The target is a 3-hydroxylacyl-ACP dehydratase from Gammaproteobacteria.

Target sequence: MLKHNEICNLIPHTGDMCLLDTVESWDAKKIVCLSNTHKKKNHPLRNSKGLPMLSLMEYGAQAMAVHGCLLADKEGLIMKEGYLAALRDIQITKGWLSDIESELKISAERIYAEKGNMIYTINVYARGKKLISGRATVISRFINRETIS

Starting antibody Fv, with heavy (HC) and light (LC) chains each numbered sequentially: VH: EVQLQESGPSLVKPSQTLSLTCSVTGDSVTRGQQSWIRKFPGNKLEYMGYIMRVGITYYHPSLKSRISITRDTSKNQHYLQLSSVTTEDTATYYCANAGLKYWGEGTLVTVSA VL: DIVLTQSPATLSVTPGDSVSLSCRASQSIDKELHWYQQKSHESPRLLIKYANKLESGIPSRFSGSGSGTDFTLSINSVETEDFGMYFCQQSMALPLTFGGGTKLEIK

In silico complex, binder last:
Amino acid sequence: MLKHNEICNLIPHTGDMCLLDTVESWDAKKIVCLSNTHKKKNHPLRNSKGLPMLSLMEYGAQAMAVHGCLLADKEGLIMKEGYLAALRDIQITKGWLSDIESELKISAERIYAEKGNMIYTINVYARGKKLISGRATVISRFINRETIS
Amino acid sequence: EVQLQESGPSLVKPSQTLSLTCSVTGDSVTRGQQSWIRKFPGNKLEYMGYIMRVGITYYHPSLKSRISITRDTSKNQHYLQLSSVTTEDTATYYCANAGLKYWGEGTLVTVSA
Amino acid sequence: DIVLTQSPATLSVTPGDSVSLSCRASQSIDKELHWYQQKSHESPRLLIKYANKLESGIPSRFSGSGSGTDFTLSINSVETEDFGMYFCQQSMALPLTFGGGTKLEIK
Repeated sequence: MLKHNEICNLIPHTGDMCLLDTVESWDAKKIVCLSNTHKKKNHPLRNSKGLPMLSLMEYGAQAMAVHGCLLADKEGLIMKEGYLAALRDIQITKGWLSDIESELKISAERIYAEKGNMIYTINVYARGKKLISGRATVISRFINRETIS
Repeated sequence: EVQLQESGPSLVKPSQTLSLTCSVTGDSVTRGQQSWIRKFPGNKLEYMGYIMRVGITYYHPSLKSRISITRDTSKNQHYLQLSSVTTEDTATYYCANAGLKYWGEGTLVTVSA
Repeated sequence: DIVLTQSPATLSVTPGDSVSLSCRASQSIDKELHWYQQKSHESPRLLIKYANKLESGIPSRFSGSGSGTDFTLSINSVETEDFGMYFCQQSMALPLTFGGGTKLEIK
């Protein structure tokens, strides 16, 4: 079980943009993460009306990135950059994420991964209720740490 | 070429802490997972745990209360500590990296009164 | 934990014979299965990754097949240097686990 600081050391997102609190479980195909960061008043994705429910796809993208890093570490590869390139088949619950008081459970399951291009199915739940589902594409650059500095 | 070598005591008394060193050449201990594996009498292999490039550790659940994997990047070494050993910890201990492609020579550790 | 069951436990053959070693997983591991050889007084040697990808420097008489739960290591025309222990290992889920091994010995 990875903790928040450990997660933030794996992915390029830092500070308040590191949105995940723990990795509950993972294997070669799937990762499950937990978070309460949506409750923070200073959340970086918050706008004047609240925290949009669509922000959950960024949680999904970070779960994808963590999973990619965990798998790549076996081969000595490091993620230098990553961005959410596409969203498909989004089903989203009405309302604001800022109004959800319970812990988030983020499930990301790998469909495809090739040279840093990753496609996952994302599902996010609160108290067993699905808040969002969809497919996400993350474009990332992995580098080999060949040179000793 | 990547070479790994285990070093440490070959005999440890019950209830003591087993401490082993893995010295790595031809690669950096910060370049990826550095793992410990042991082979029991009877040819049973057990994956004990690892330390990741960024310093995050994983430990086998059966060992979690007794195991520590650490490293010293300036010496290019990583270490295994296994506390409260019993005769059931008698095994050949290996370090490995690169997805278990490169293995050390192994060191037999006997736990005996 | 994912249990890997290897069979047979011992396989006695004459050099030149062709053999197959079995590894069965307690749940699907897709192709996350790897094969190792260990000769007496040596460290394990990686032969095959991801069920069927032969490692560089490993003789082509070794091959692997399977997906899901049933996996096979094949040796076409066993040579005298092939005798020893063979282990399968899964990387689908932590803890990583090994099979109990198959001993390949001279008849």

All structures and effects described here come from computational prediction, and none has been confirmed by experiment.

The HC R31Y/A98P mutant shows better predicted binding than the starting design. In CDR-H1, R31 hydrogen-bonds to target N144 and forms a salt bridge with target E146; the tyrosine gives these up to lie against target R145. In CDR-H3, proline packs against target E75, whereas alanine only grazes target K74. New hydrogen bonds also join the backbones of HC Q33 and target D73, and LC Y50 to target E75. Proline may help by stiffening its loop, although neither substitution is tested alone. This mutant becomes the incumbent, the best design so far.

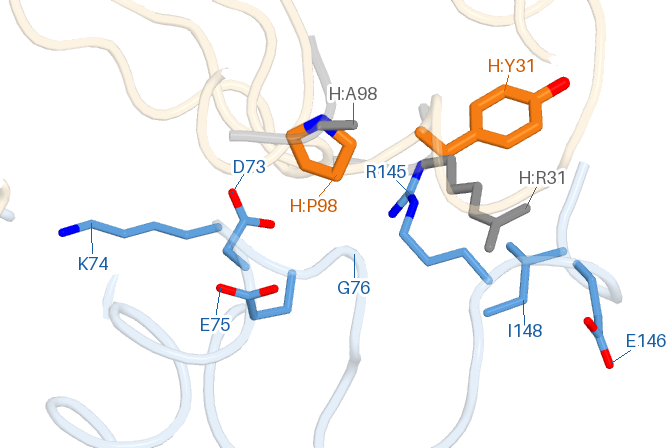
HC R31Y/A98P beside target D73 to G76, R145, E146 and I148, with old side chains in gray, new ones in orange and target residues in blue. Here and below, any dashes link polar atoms that lie close in one sampled model; the text goes by what most predictions agree on, which may be fewer bonds.

With HC G32S/I56E, the binder is predicted to be a far weaker hit than the incumbent, and it has no reliable bound position. G32 sits at the margin of target D73, G76 and R145, where even a small side chain might be awkward. I56, in CDR-H2, rests on target L2 and E6, so glutamate would put a negative charge beside a leucine and another acid. Either change could be responsible.

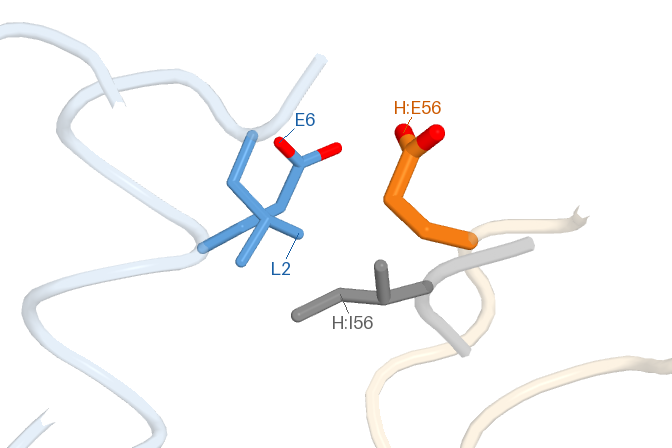
HC I56E with target L2 and E6.

The target is expected to associate far less readily with HC S28W/R53W than with the incumbent. S28 only brushes target R145, while R53 leans on target I78. Two bulky indoles may be hard to accommodate here, but the mutant cannot be placed with confidence, so no particular clash can be blamed.

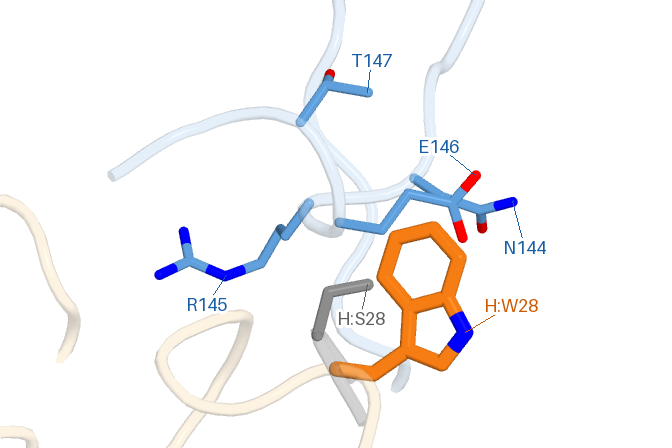
HC S28W near target N144 to T147, superimposed on the earlier design's pose.

The HC Y50F/LC Y50R mutant shows poorer predicted binding. The HC tyrosine has only a glancing contact with target W26, and the LC tyrosine hydrogen-bonds to target E75. Neither replacement keeps a steady contact. Arginine might seem a natural partner for glutamate, but opposite charges pair only when the geometry allows, and no such pair forms here.

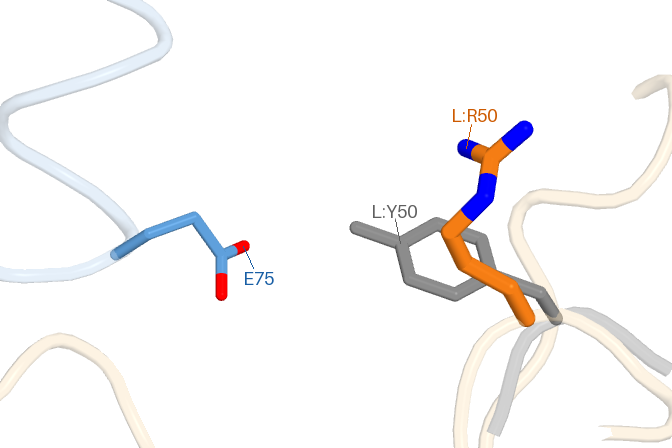
LC Y50R with target E75.

The binder carrying HC Y31F/LC Y50S is a comparable hit in the prediction, and the incumbent stays. Phenylalanine lies against target R145 as tyrosine does, suggesting that the hydroxyl adds little. Serine loses the hydrogen bond to target E75 without an evident penalty. Losing that bond is therefore unlikely to explain the previous mutant's decline by itself; the arginine or the HC substitution may matter more.

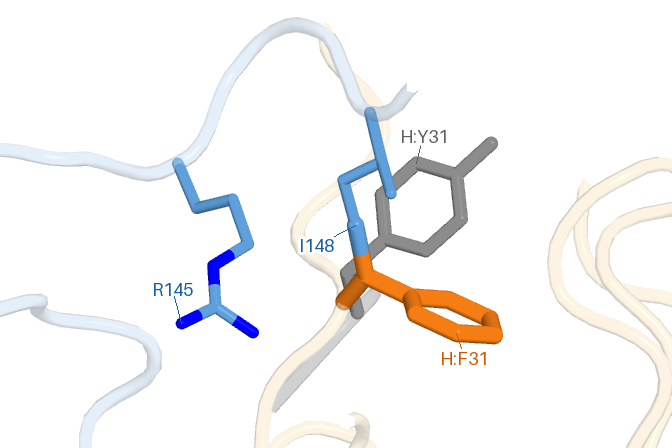
HC Y31F with target R145 and I148.

HC R53S/G99H is predicted to associate with the target less readily than the incumbent does. Locally, both substitutions look productive. Serine trades the contact with target I78 for a hydrogen bond to target D73 and packing on target R145. Histidine keeps glycine's backbone bond to target K74, packs against that lysine and hydrogen-bonds to target E75. However, HC Q33 loses its backbone-mediated bonds to target D73, and HC P98 leaves target E75. The new contacts seem not to repay the disturbance to their neighbors.

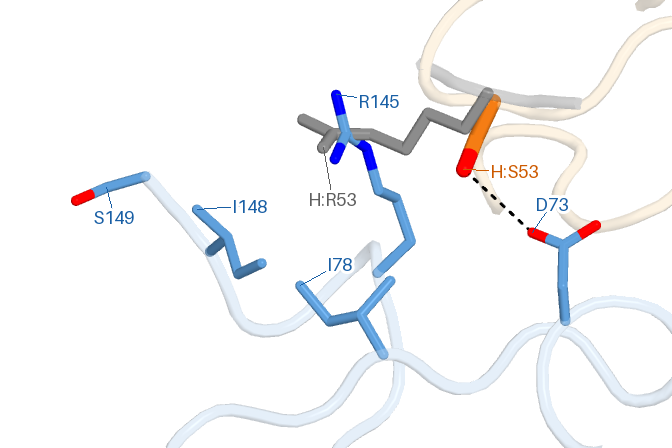
HC R53S with target D73, I78, R145, I148 and S149.

The HC Y31Q/P98T mutant shows essentially unchanged predicted binding. Glutamine still packs on target R145 and adds a hydrogen bond to its backbone, while threonine takes over proline's contact with target E75. HC Q33 exchanges its backbone-mediated bonds to target D73 for a different hydrogen bond to that residue, and LC Y50 settles against target E75. Neither an aromatic ring at HC 31 nor proline at HC 98 appears indispensable. The incumbent is retained.

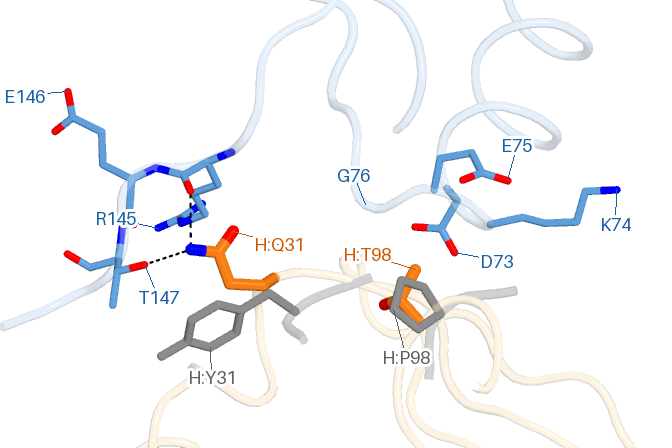
HC Y31Q/P98T with target D73 to G76 and R145 to T147.

With HC V54P/LC K49R, the binder is computed to be a far weaker hit. Valine is barely within reach of target N9 and L10, whereas proline packs on target E6 and N9. At LC framework position 49, arginine preserves lysine's salt bridge to target E75. Other contacts appear, including a salt bridge from HC D27 to target R145, but HC Q33 loses its backbone pairing with target D73 and its packing on target K74, and HC P98 parts from target E75. Proline may reshape CDR-H2 and shift the binder away from these central contacts.

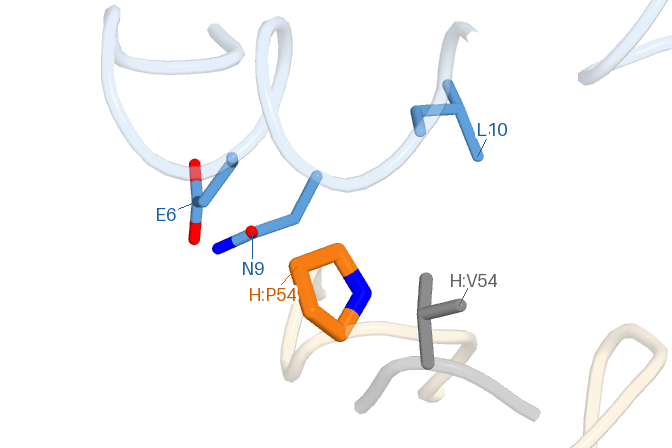
HC V54P with target E6, N9 and L10.

The target is expected to associate far less readily with HC M52H/R53Q/LC D30E, for which no dependable binding mode emerges. In the incumbent, HC M52 packs on target L70 and D73, HC R53 on target I78, and LC D30 forms a salt bridge with target K29. Histidine is more polar and less pliable than methionine, glutamine removes a charge, and glutamate extends the acid's reach. Their effects cannot be separated.

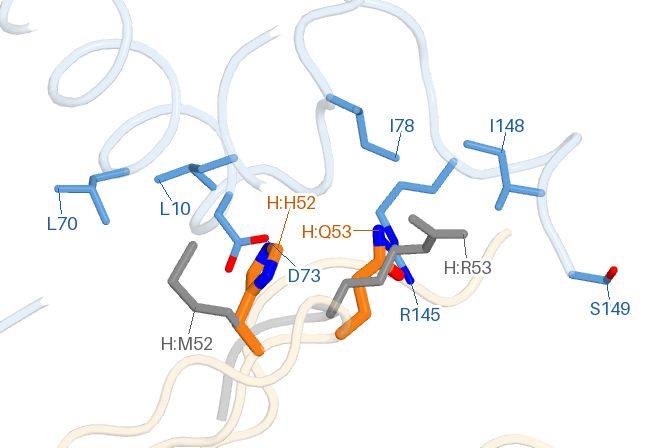
HC M52H/R53Q near target L10, L70, D73, I78 and R145, superimposed on the earlier design's pose.

The HC V54T/LC A93R mutant shows better predicted binding. Threonine, like valine, only skims target N9 and L10. The clearer change is in CDR-L3, where alanine hardly reaches target D27 but arginine packs against it and forms a salt bridge. Salt bridges also appear from HC R53 to target D73 and from HC D27 to target R145, although LC L94 loosens from target W26. Better charge pairing is a plausible explanation, but the arginine is not tested alone. Both substitutions pass into the new incumbent.

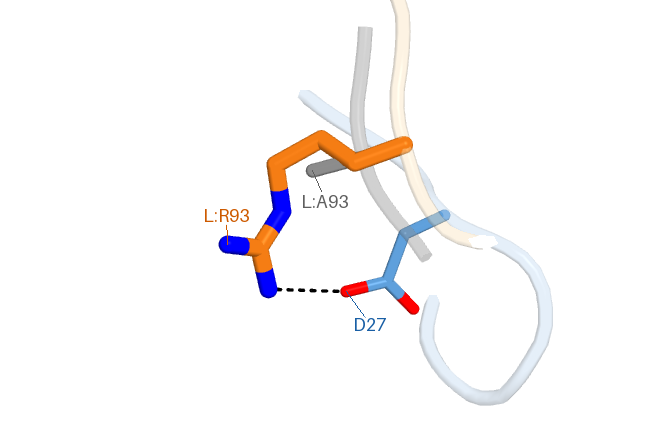
LC A93R with target D27.

The binder with HC G32S/R53Q is predicted to be a far weaker hit and lacks a well-defined position on the target. R53 now holds target D73 through a salt bridge and a backbone-mediated hydrogen bond, and neutral glutamine cannot supply the charge. G32 lies close to target D73 and G76. Each substitution has already appeared in a much poorer mutant, which casts suspicion on both without isolating either.

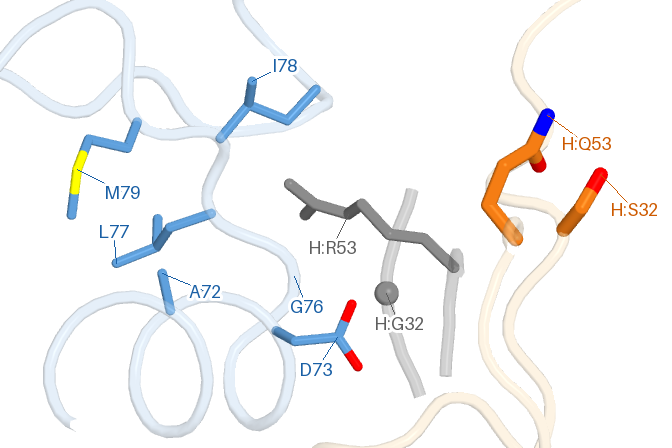
HC G32S/R53Q near target A72, D73 and G76 to M79, superimposed on the earlier design's pose.

HC M52K/LC Y50M is expected to associate far less readily than the incumbent, and its placement is uncertain. Lysine puts a charge where HC M52 meets target L70 and D73, while methionine cannot reproduce the hydrogen bond from LC Y50 to target E75. Since serine was tolerated at LC 50 in an earlier background, the lysine is the likelier cause, perhaps because burying it beside leucine costs more than the nearby aspartate returns.

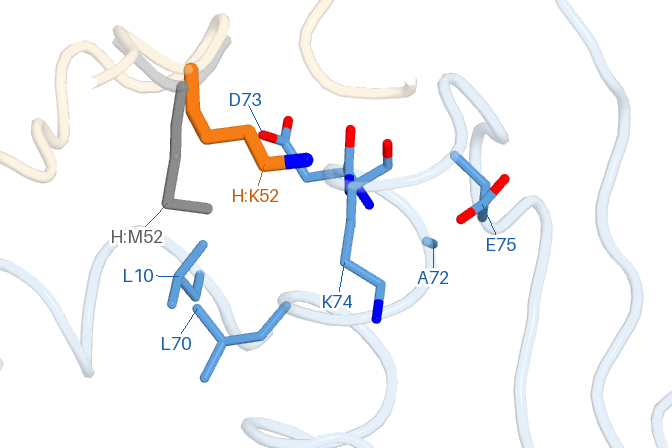
HC M52K near target L10, L70 and A72 to E75, superimposed on the earlier design's pose.

The HC Q33F/M52W/R53T mutant shows far poorer predicted binding, with no trustworthy model of the complex. All three original residues converge on target D73: Q33 hydrogen-bonds to it and also packs on target K74, M52 covers it together with target L70, and R53 pairs with its charge. Adding two large rings and removing the arginine probably spoils both shape and charge complementarity.

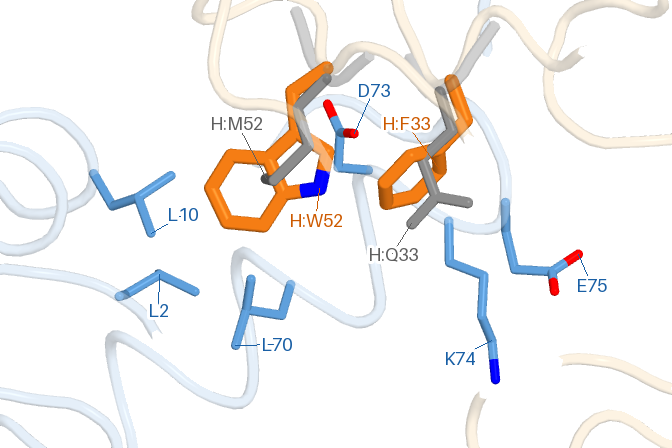
HC Q33F/M52W near target L2, L10, L70 and D73 to E75, superimposed on the earlier design's pose.

With HC Y31R/LC M92F/L94E, the binder is predicted to be a stronger hit. HC 31 returns to arginine in a new role, leaving tyrosine's contacts with target R145 and I148 to pack on target G76 and hydrogen-bond to its backbone. LC F92 keeps methionine's backbone bond to target A28 and broadens the packing from target K29 to include D27 and A28. LC E94 lies against target W26, which leucine only grazed. The salt bridge from HC D27 to target R145 and the contact of HC I56 with target L2 are lost. A fuller fit of CDR-L3 may outweigh these losses, though the credit belongs to the set. All three substitutions are kept.

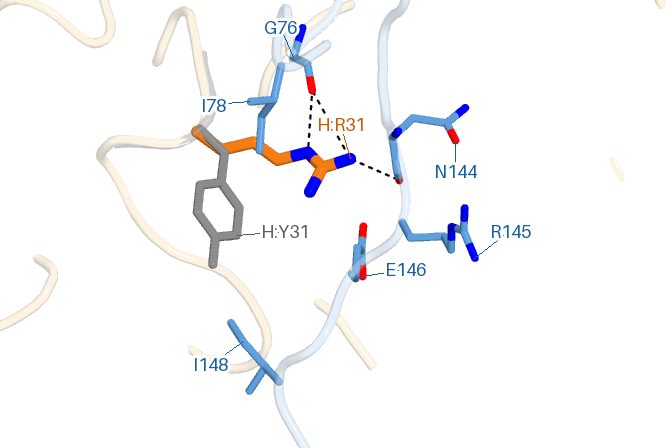
HC Y31R with target G76, I78, N144 to E146 and I148.

This mutant is the best design overall and is predicted to bind far better than the start, with a confidently modelled interface. Its net changes are HC V54T/A98P and LC M92F/A93R/L94E.

Final sequence: VH: EVQLQESGPSLVKPSQTLSLTCSVTGDSVTRGQQSWIRKFPGNKLEYMGYIMRTGITYYHPSLKSRISITRDTSKNQHYLQLSSVTTEDTATYYCANPGLKYWGEGTLVTVSA VL: DIVLTQSPATLSVTPGDSVSLSCRASQSIDKELHWYQQKSHESPRLLIKYANKLESGIPSRFSGSGSGTDFTLSINSVETEDFGMYFCQQSFREPLTFGGGTKLEIK

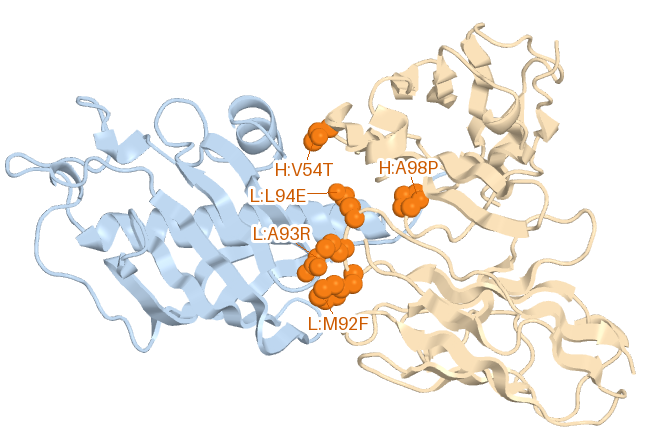
The final complex, with the target in pale blue, the binder in pale orange and side chains that differ from the start as orange spheres.

The predictions favor a binder that grips two parts of this target. At the helical residues D73 to E75 and the adjoining G76, they favor hydrogen bonds from HC R31, Q33 and G99 and LC S91, with complementary charges: HC R53 for target D73, LC E32 for target K74 and LC K49 for target E75. Flexible or branched hydrophobic side chains, HC M52 and I56, cover target L70 and L10, and a compact proline or threonine suits HC 98. Along target W26 to K29, the preferred combination is an aromatic residue at LC 92, arginine at LC 93 facing target D27, glutamate at LC 94 against target W26, and aspartate at LC 30 facing target K29.

HC 31 accepts varied side chains, and the hydrogen bond from LC Y50 appears dispensable. The changes to avoid, all judged in combination with others, are replacing HC G32, M52 or R53, adding bulk at HC 28, 33 or 99, and placing proline at HC 54 or an acid at HC 56. Above all, the predictions favor new contacts that leave the binder's hold on target D73 and K74 in place.